# Minibinder mutations against an IS200-like transposase domain

The target was a transposase IS200-like domain-containing protein from Bacteroidota, and the binder was a 64-residue design with two helices.

Target sequence: MSEKYKTHSDGLYFVTFSVIGWLDVFTRRVYQEILIDSINYCKQNKQLKIFCYCIMPSHVHFISYSENGSLSNVLRDLKAHTAKQLIKAIEENPQESKKELFLKLFKHFGSISPQKQQMQFWKHDNHPFFLYSNEMIAQKIDYIHNNPVEAGFVNFAHEWRLSSTNEDSPIKLDEL

Starting binder: MTEKQEEKILFIIVFIEVLESFLKQLEKAKKKAGGKPIDPEVAEKLSEKISDVVSEIQKLIKSL

Co-folded model of the target and the binder:
């Protein structure tokens, strides 16, 4: 199976970024803001379009558009940039009580990966999934929005701040 | 006990806690279903998560 993102078909894709080791990095505002700012930068400067999203403590789901395979390059750049910035922020955060654990796991998964990286933040095996019908799109939207409810963090989807259902969402949606 | 072995035991403990979290999510999905089958997409995703973390625990145990 290819390790590269496959977005050759034009249209909407379900995308997942997962932190290695199931680590709950995005429970802290400082790390959430790095991810949010990077996504918003890509929306403004790299033609990233977000139609639905949810940021969970250990992973991110969103629906994005790809035209002429454009999404693969943006996702690669977003993953590389955020991995670097998040590892740096964890290393430099004096208030991060789990710093040693996080860095050990990043090193562990980096060392056992096929590329033998020094540190790995994101899992490599999450591939964009093409949404070829309105039924699939609706199903994935419901899945994304209900993720915090199914995880038991909130009673209603709109209560989760880092979600496209939240009135005060820090990431504005795009229109097709 | 070596430093490498101590680190692997730490990871096993951490991943056991992750597994417990997924099992709690499964229990909540069971309660929401109210005796009906759990939503197939939710069940499939939780099964994948549980399988993946169990696989990582098994790899660590084999390497002790």
């Amino acid at each position: 199976m290819s390790e590269k993102y496959k977005t050759h078909s034009d249209g909407l894709y379900f995308v997942t970024f997962s932190v290695i080791g199931w680590l709950d990095v995005f429970t802290r505002r400082v790390y959430q803001e790095i991810l949010i700012d990077s996504i918003n930068y890509c929306k403004q400067n790299k033609q990233l379009k977000i139609f639905c999203y949810c940021i969970m403590p250990s992973h991110v789901h969103f629906i994005s558009y790809s035209e002429n395979g454009s999404l693969s390059n943006v996702l690669r750049d977003l993953k590389a940039h955020t991995a670097k910035q998040l590892i740096k922020a964890i290393e430099e955060n004096p208030q991060e009580s789990k710093k040693e654990l996080f860095l050990k796991l990043f090193k562990h998964f980096g060392s056992i990966s096929p590329q033998k990286q020094q540190m790995q933040f994101w899992k490599h095996d999450n591939h964009p999934f093409f949404l070829y019908s309105n039924e699939m799109i609706a199903q994935k939207i419901d899945y994304i929005h209900n993720n915090p409810v199914e995880a038991g963090f909130v009673n209603f989807a709109h209560e989760w701040r880092l979600s496209s259902t939240n009135e005060d969402s820090p990431i504005k949606l795009d229109e097709l | 006990m070596t430093e490498k072995q101590e680190e692997k035991i730490l990871f096993i403990i951490v991943f056991i806690e992750v597994l417990e979290s997924f099992l709690k999510q499964l229990e909540k999905a069971k309660k929401k279903a109210g005796g009906k089958p759990i939503d197939p997409e939710v069940a499939e995703k939780l099964s994948e998560k549980i399988s993946d973390v169990v696989s990582e625990i098994q790899k660590l145990i084999k390497s002790l």

The site included a largely hydrophobic patch around target G21, W22, L101, L105 and F109, and a more polar region around K140, Y143 and E150. Every structure and change in binding described here was computed, not measured.

## Step 1: F11E and Q25F

This pair was likely a major setback. Binder F11 had rested against target K104, L105 and H108, while binder Q25 had no stable partner. The variant could not be placed reliably, perhaps because a charge had replaced a hydrophobic contact.

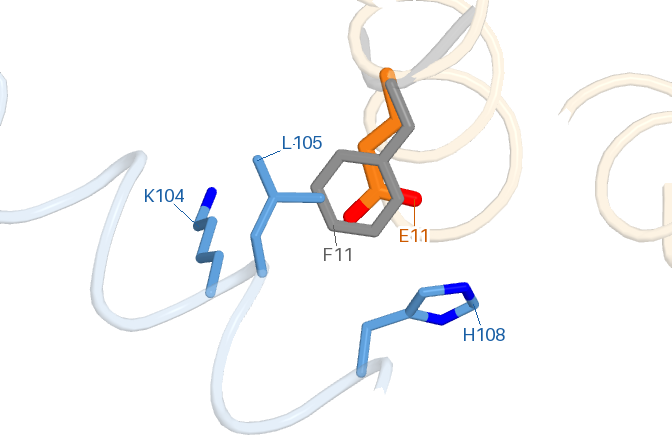
F11E overlaid on the earlier pose near target K104, L105 and H108, with the old side chain gray, the new one orange and target residues blue. Throughout, dashed lines are the polar contacts of just the one model drawn; the text goes by what most predictions agree on, which may be fewer bonds.

## Step 2: F11M, Q25H and L60F

The sequence containing these mutations was predicted to bind far more loosely. No dependable pose emerged. Methionine kept binder position 11 hydrophobic but lacked the flat ring, and the second helix's L60, which had only grazed target H108, became bulkier.

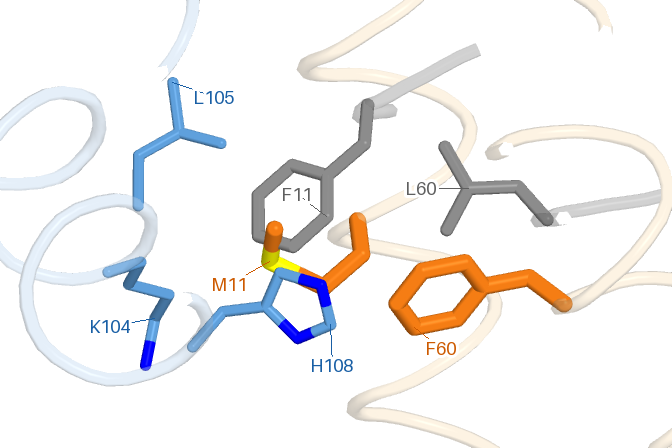
F11M and L60F with target K104, L105 and H108.

## Step 3: F11L and K49W

The resulting binder was likely much looser than the working design, still the starting sequence. Its placement was uncertain. It lost the F11 ring and gained a large one on the second helix, where K49 had just brushed target H59.

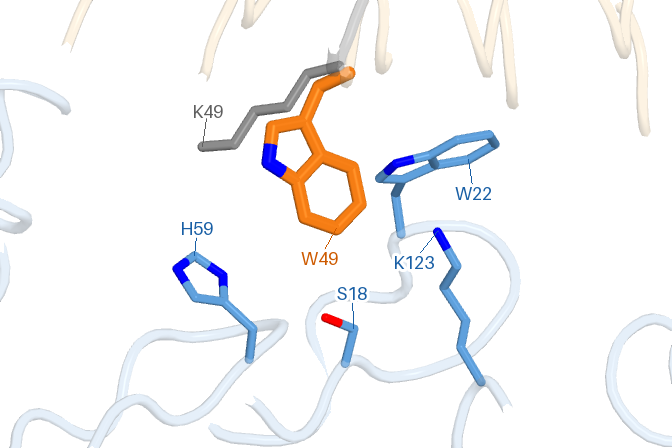
K49W overlaid on the earlier pose near target W22, H59 and K123.

## Step 4: K32R and K49Q

In the modelled complex, this pair enhanced affinity, and it became the working design. On the first helix, R32 kept the lysine's salt bridge to target E150 and added hydrogen bonds to the backbone of V149 and E150. Arginine's extra hydrogen-bond donors plausibly helped, although Q49, which made no lasting contact, arrived with it. Binder K45 also gained a hydrogen bond to target N147.

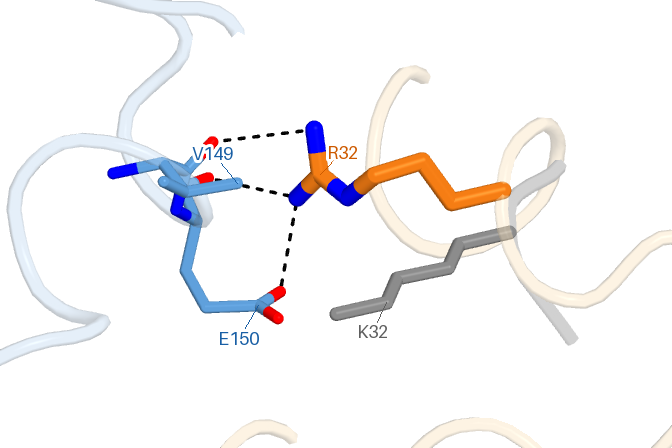
K32R with target V149 and E150.

## Step 5: E7Y and D52F

Applied to the working design, these mutations yielded a much looser predicted binder. Binder E7 had touched target K104, and binder D52 had lain against target W22. With aromatic rings replacing both acids, the pose became too uncertain to explain the loss.

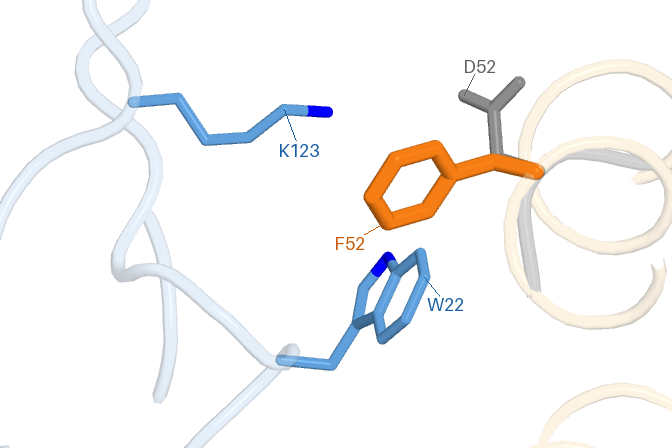
D52F overlaid on the earlier pose near target W22 and K123.

## Step 6: V18L and K28R

These first-helix mutations were likely a setback. R28 gained a hydrogen bond to the backbone of target A151, but L18 only skimmed target W22, which V18 had packed against. Binder F15, D52 and V53 also lost their packing with that tryptophan, possibly outweighing new contacts from K45 and E48.

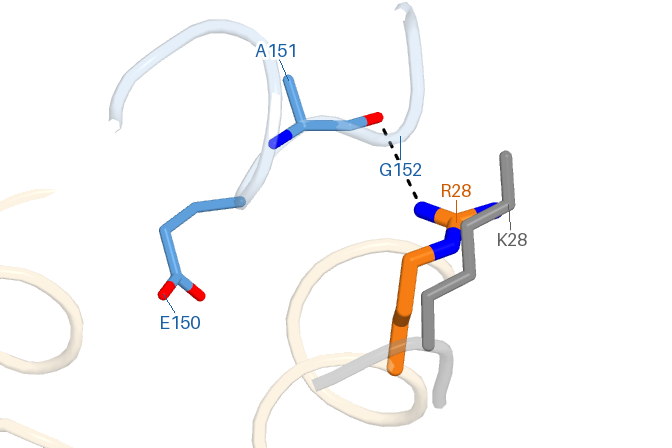
K28R with target E150, A151 and G152.

## Step 7: L10M and D52Y

The sequence containing this pair was expected to bind far more weakly. Binder M10 reached target K104 as well as L101, and Y52 added a hydrogen bond to the backbone of target G21. However, binder F15 and V18 lost contact with target W22, suggesting that the larger side chains disturbed the surrounding fit.

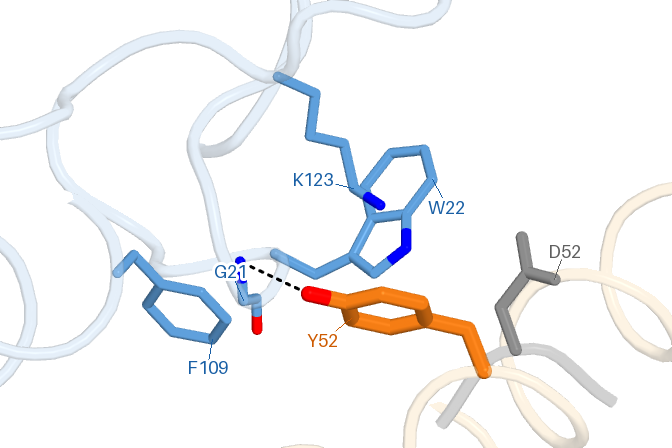
D52Y with target G21, W22, F109 and K123.

## Step 8: F11W and E41H

This binder was likely far looser than the working design and had no trustworthy pose. Tryptophan may have been too large for binder position 11, while histidine removed the charge that binder E41 had paired with target K140.

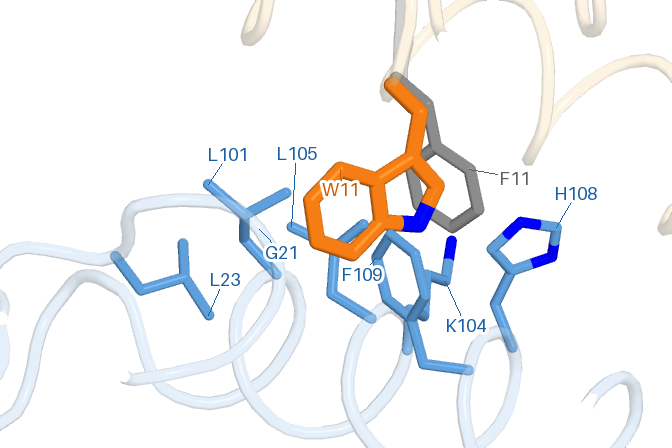
F11W overlaid on the earlier pose near target L101, K104, L105 and H108.

## Step 9: F11L and E41I

In the complex, this pair sharply reduced predicted affinity. Binder L11 still met target L105 and H108 but missed K104, while I41 stayed against target Y143 without a salt bridge to K140. First-helix contacts from E7, L10 and F15 were also lost, so both helices appeared less well seated.

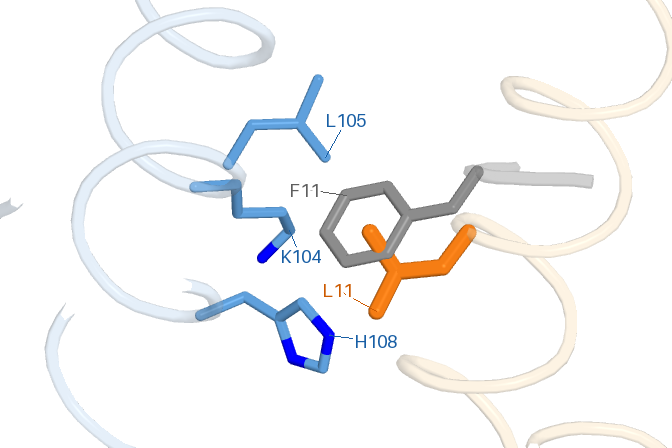
F11L with target K104, L105 and H108.

## Step 10: K24R, Q25N and E56I

Together, these mutations yielded a tighter predicted binder, which became the working design. On the second helix, I56 kept the glutamate's contact with target F109 but not W22, and a nonpolar side chain may have suited that ring better. Binder R24 had no stable partner, and N25 drew back from target A151. Elsewhere, binder E7 formed a salt bridge with target K104, and F15 traded W22 for L23. No single mutation could be credited.

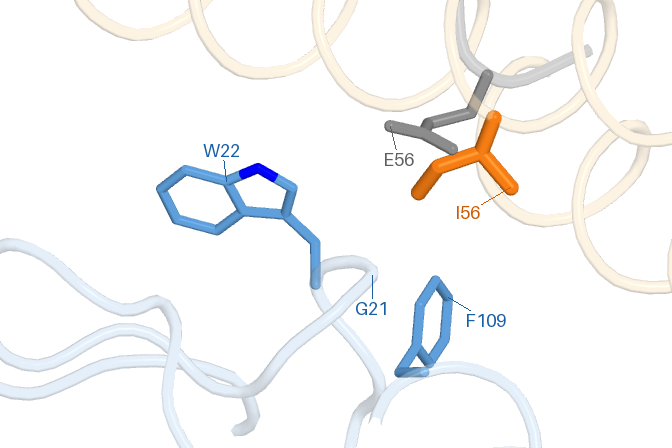
E56I with target G21, W22 and F109.

## Step 11: F11E, V14L and K28D

This combination was likely a severe setback. Binder F11 and V14 had both packed against target L101, while K28 lay at the edge of the interface. Placing a charge and extra bulk beside that leucine may explain why no clear pose remained.

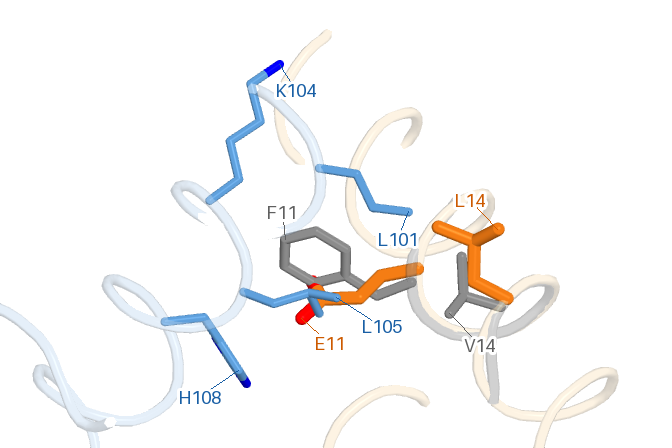
F11E and V14L overlaid on the earlier pose near target L101, K104, L105 and H108.

## Step 12: F22Y and D52M

The sequence carrying these mutations was predicted to bind much less tightly, with no settled pose. Binder F22 had lain against target W22. Binder D52 by now hydrogen-bonded to that tryptophan and formed a salt bridge with target K123, a polar role that methionine could not fill.

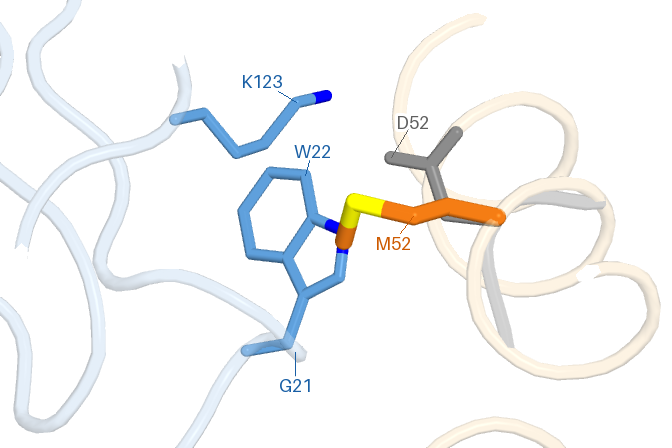
D52M overlaid on the earlier pose near target G21, W22 and K123.

## Step 13: E7R and F11W

This variant was likely far looser than the working design and could not be positioned with confidence. Arginine put a like charge where binder E7 had paired with target K104, and tryptophan may have crowded the neighboring contacts.

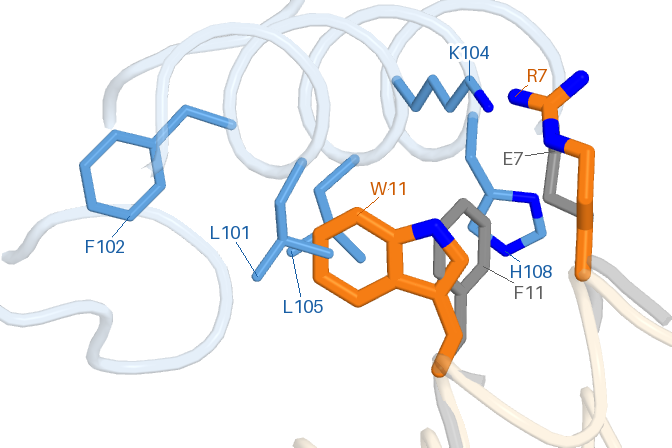
E7R and F11W overlaid on the earlier pose near target L101, K104, L105 and H108.

## Step 14: K45E and I56F

For the modelled complex, this second-helix pair reduced affinity. E45 kept the lysine's hydrogen bonds to target H59, H61 and N147 and added one to Y143, while F56 reached target G21 as well as F109. Binder F15 lost target L23, but the contacts did not clearly explain the decline.

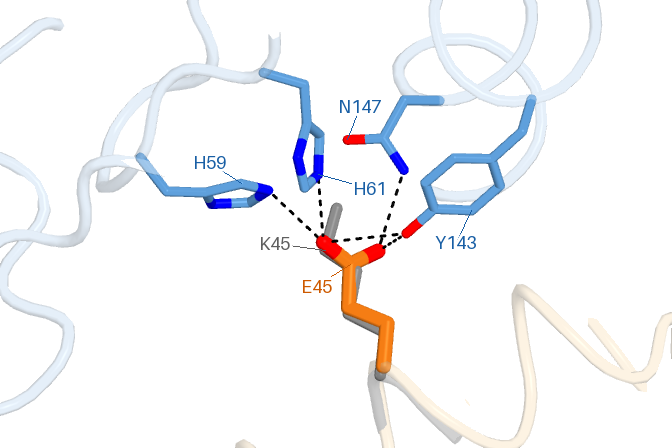
K45E with target H59, H61, Y143 and N147.

## Step 15: F11Y, F15T and Q49N

Introducing these mutations gave a far weaker predicted binder with an unresolved pose. Binder F15 had spanned target G21, L23, L105 and F109, a surface probably too broad for threonine. Position 11 also gained a hydroxyl, and Q49, by then against target W22, was shortened.

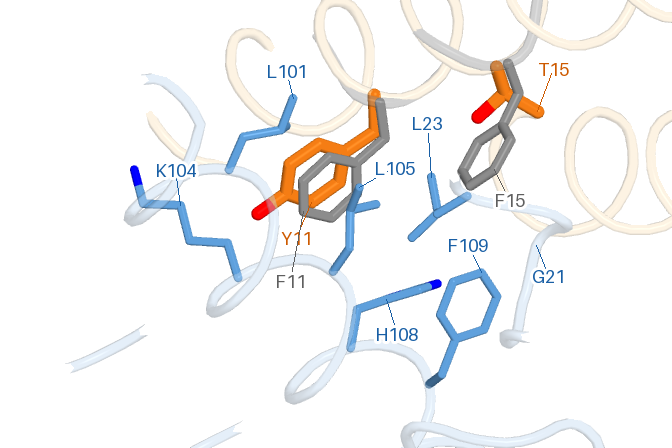
F11Y and F15T overlaid on the earlier pose near target L23, L101, L105 and F109.

## Step 16: E41D and S63A

This pair was likely an improvement and was carried forward. The shorter D41 kept the salt bridge to target K140 and the contact with Y143, while binder V42 and K45 gained contacts with that tyrosine. The shorter acid may have let the second helix settle better, although A63, which had no regular target contact, could also have contributed.

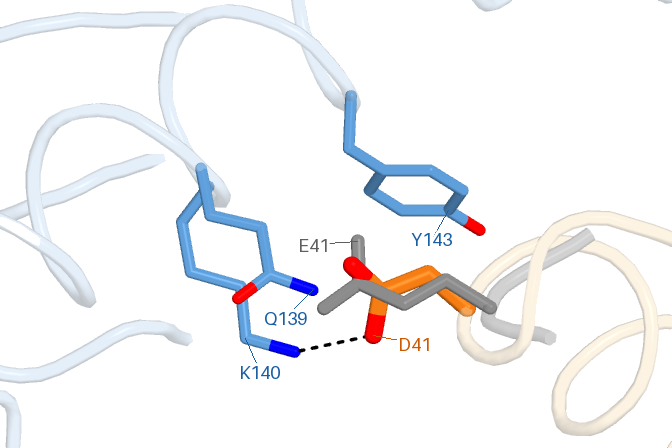
E41D with target Q139, K140 and Y143.

## Step 17: K45S, I56L and K62A

The sequence with these mutations was expected to bind far more loosely. Binder S45 retained a hydrogen bond to target Y143 but lost those to H59, H61 and N147, presumably for lack of reach. Binder E48 also lost target W22 and K123. L56 still met target F109, and position 62 remained without a partner.

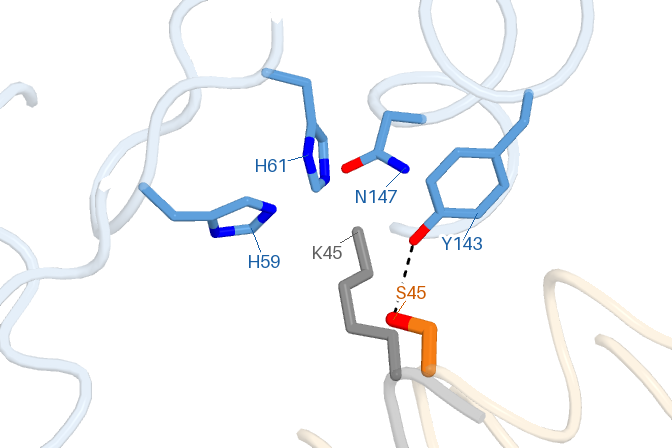
K45S with target H59, H61, Y143 and N147.

## Step 18: F15V and I56F

This binder was likely much looser than the working design, and its placement was unreliable. Both binder positions had touched target F109. Adding a ring at 56 apparently could not compensate for removing the one at 15.

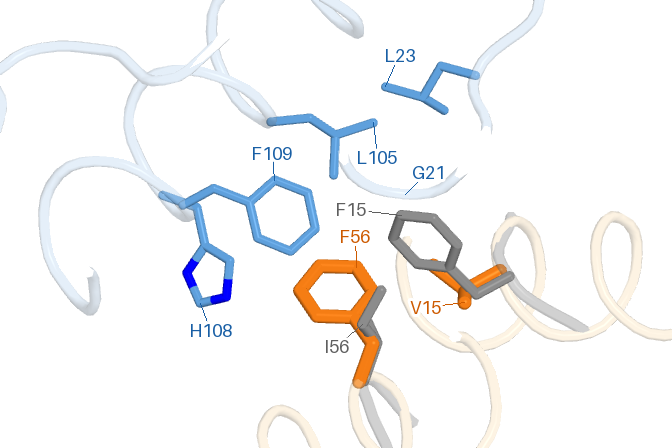
F15V and I56F overlaid on the earlier pose near target G21, L23, L105 and F109.

## The final design

The best design came from step 16 and carried K24R, Q25N, K32R, E41D, K49Q, E56I and S63A. It was predicted to bind far better than the starting sequence, with a confidently modelled interface.

Final binder: MTEKQEEKILFIIVFIEVLESFLRNLEKAKKRAGGKPIDPDVAEKLSEQISDVVSIIQKLIKAL

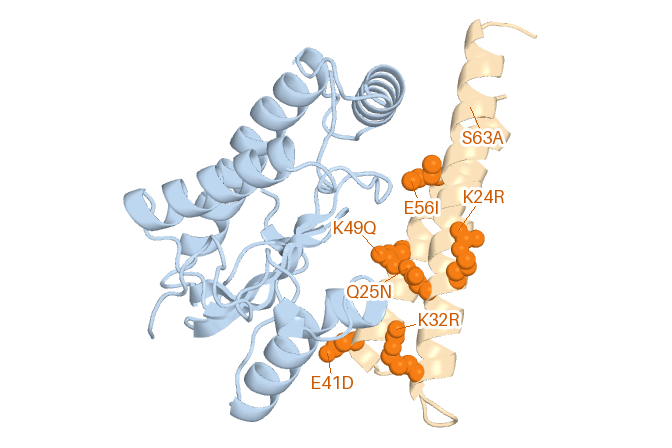
The final complex, with the target pale blue, the binder pale orange and side chains differing from the start as orange spheres.

## What the predictions favored

Because mutations came in groups, the preferences at each position were inferred. On the binder's first helix, the predictions favored phenylalanine at 11 and 15 against the hydrophobic patch around target L105, supported by V14 against L101 and F22 against W22. At the edges, they favored an acid at 7 for target K104 and arginine at 32 for E150 and the nearby backbone.

On the second helix, they favored a short acid at 41 for target K140 and lysine at 45 to reach H59, H61, Y143 and N147. Binder E48 and D52 supplied acids beside target W22 and K123, Q49 rested against W22, and I56 offered a compact hydrophobic group to F109.

The predictions argued against replacing binder F11, even with another aromatic residue, shrinking F15, shortening K45, or removing the acids at 7, 41 and 52. Extra contacts from a larger side chain were a poor guide when neighboring residues lost theirs.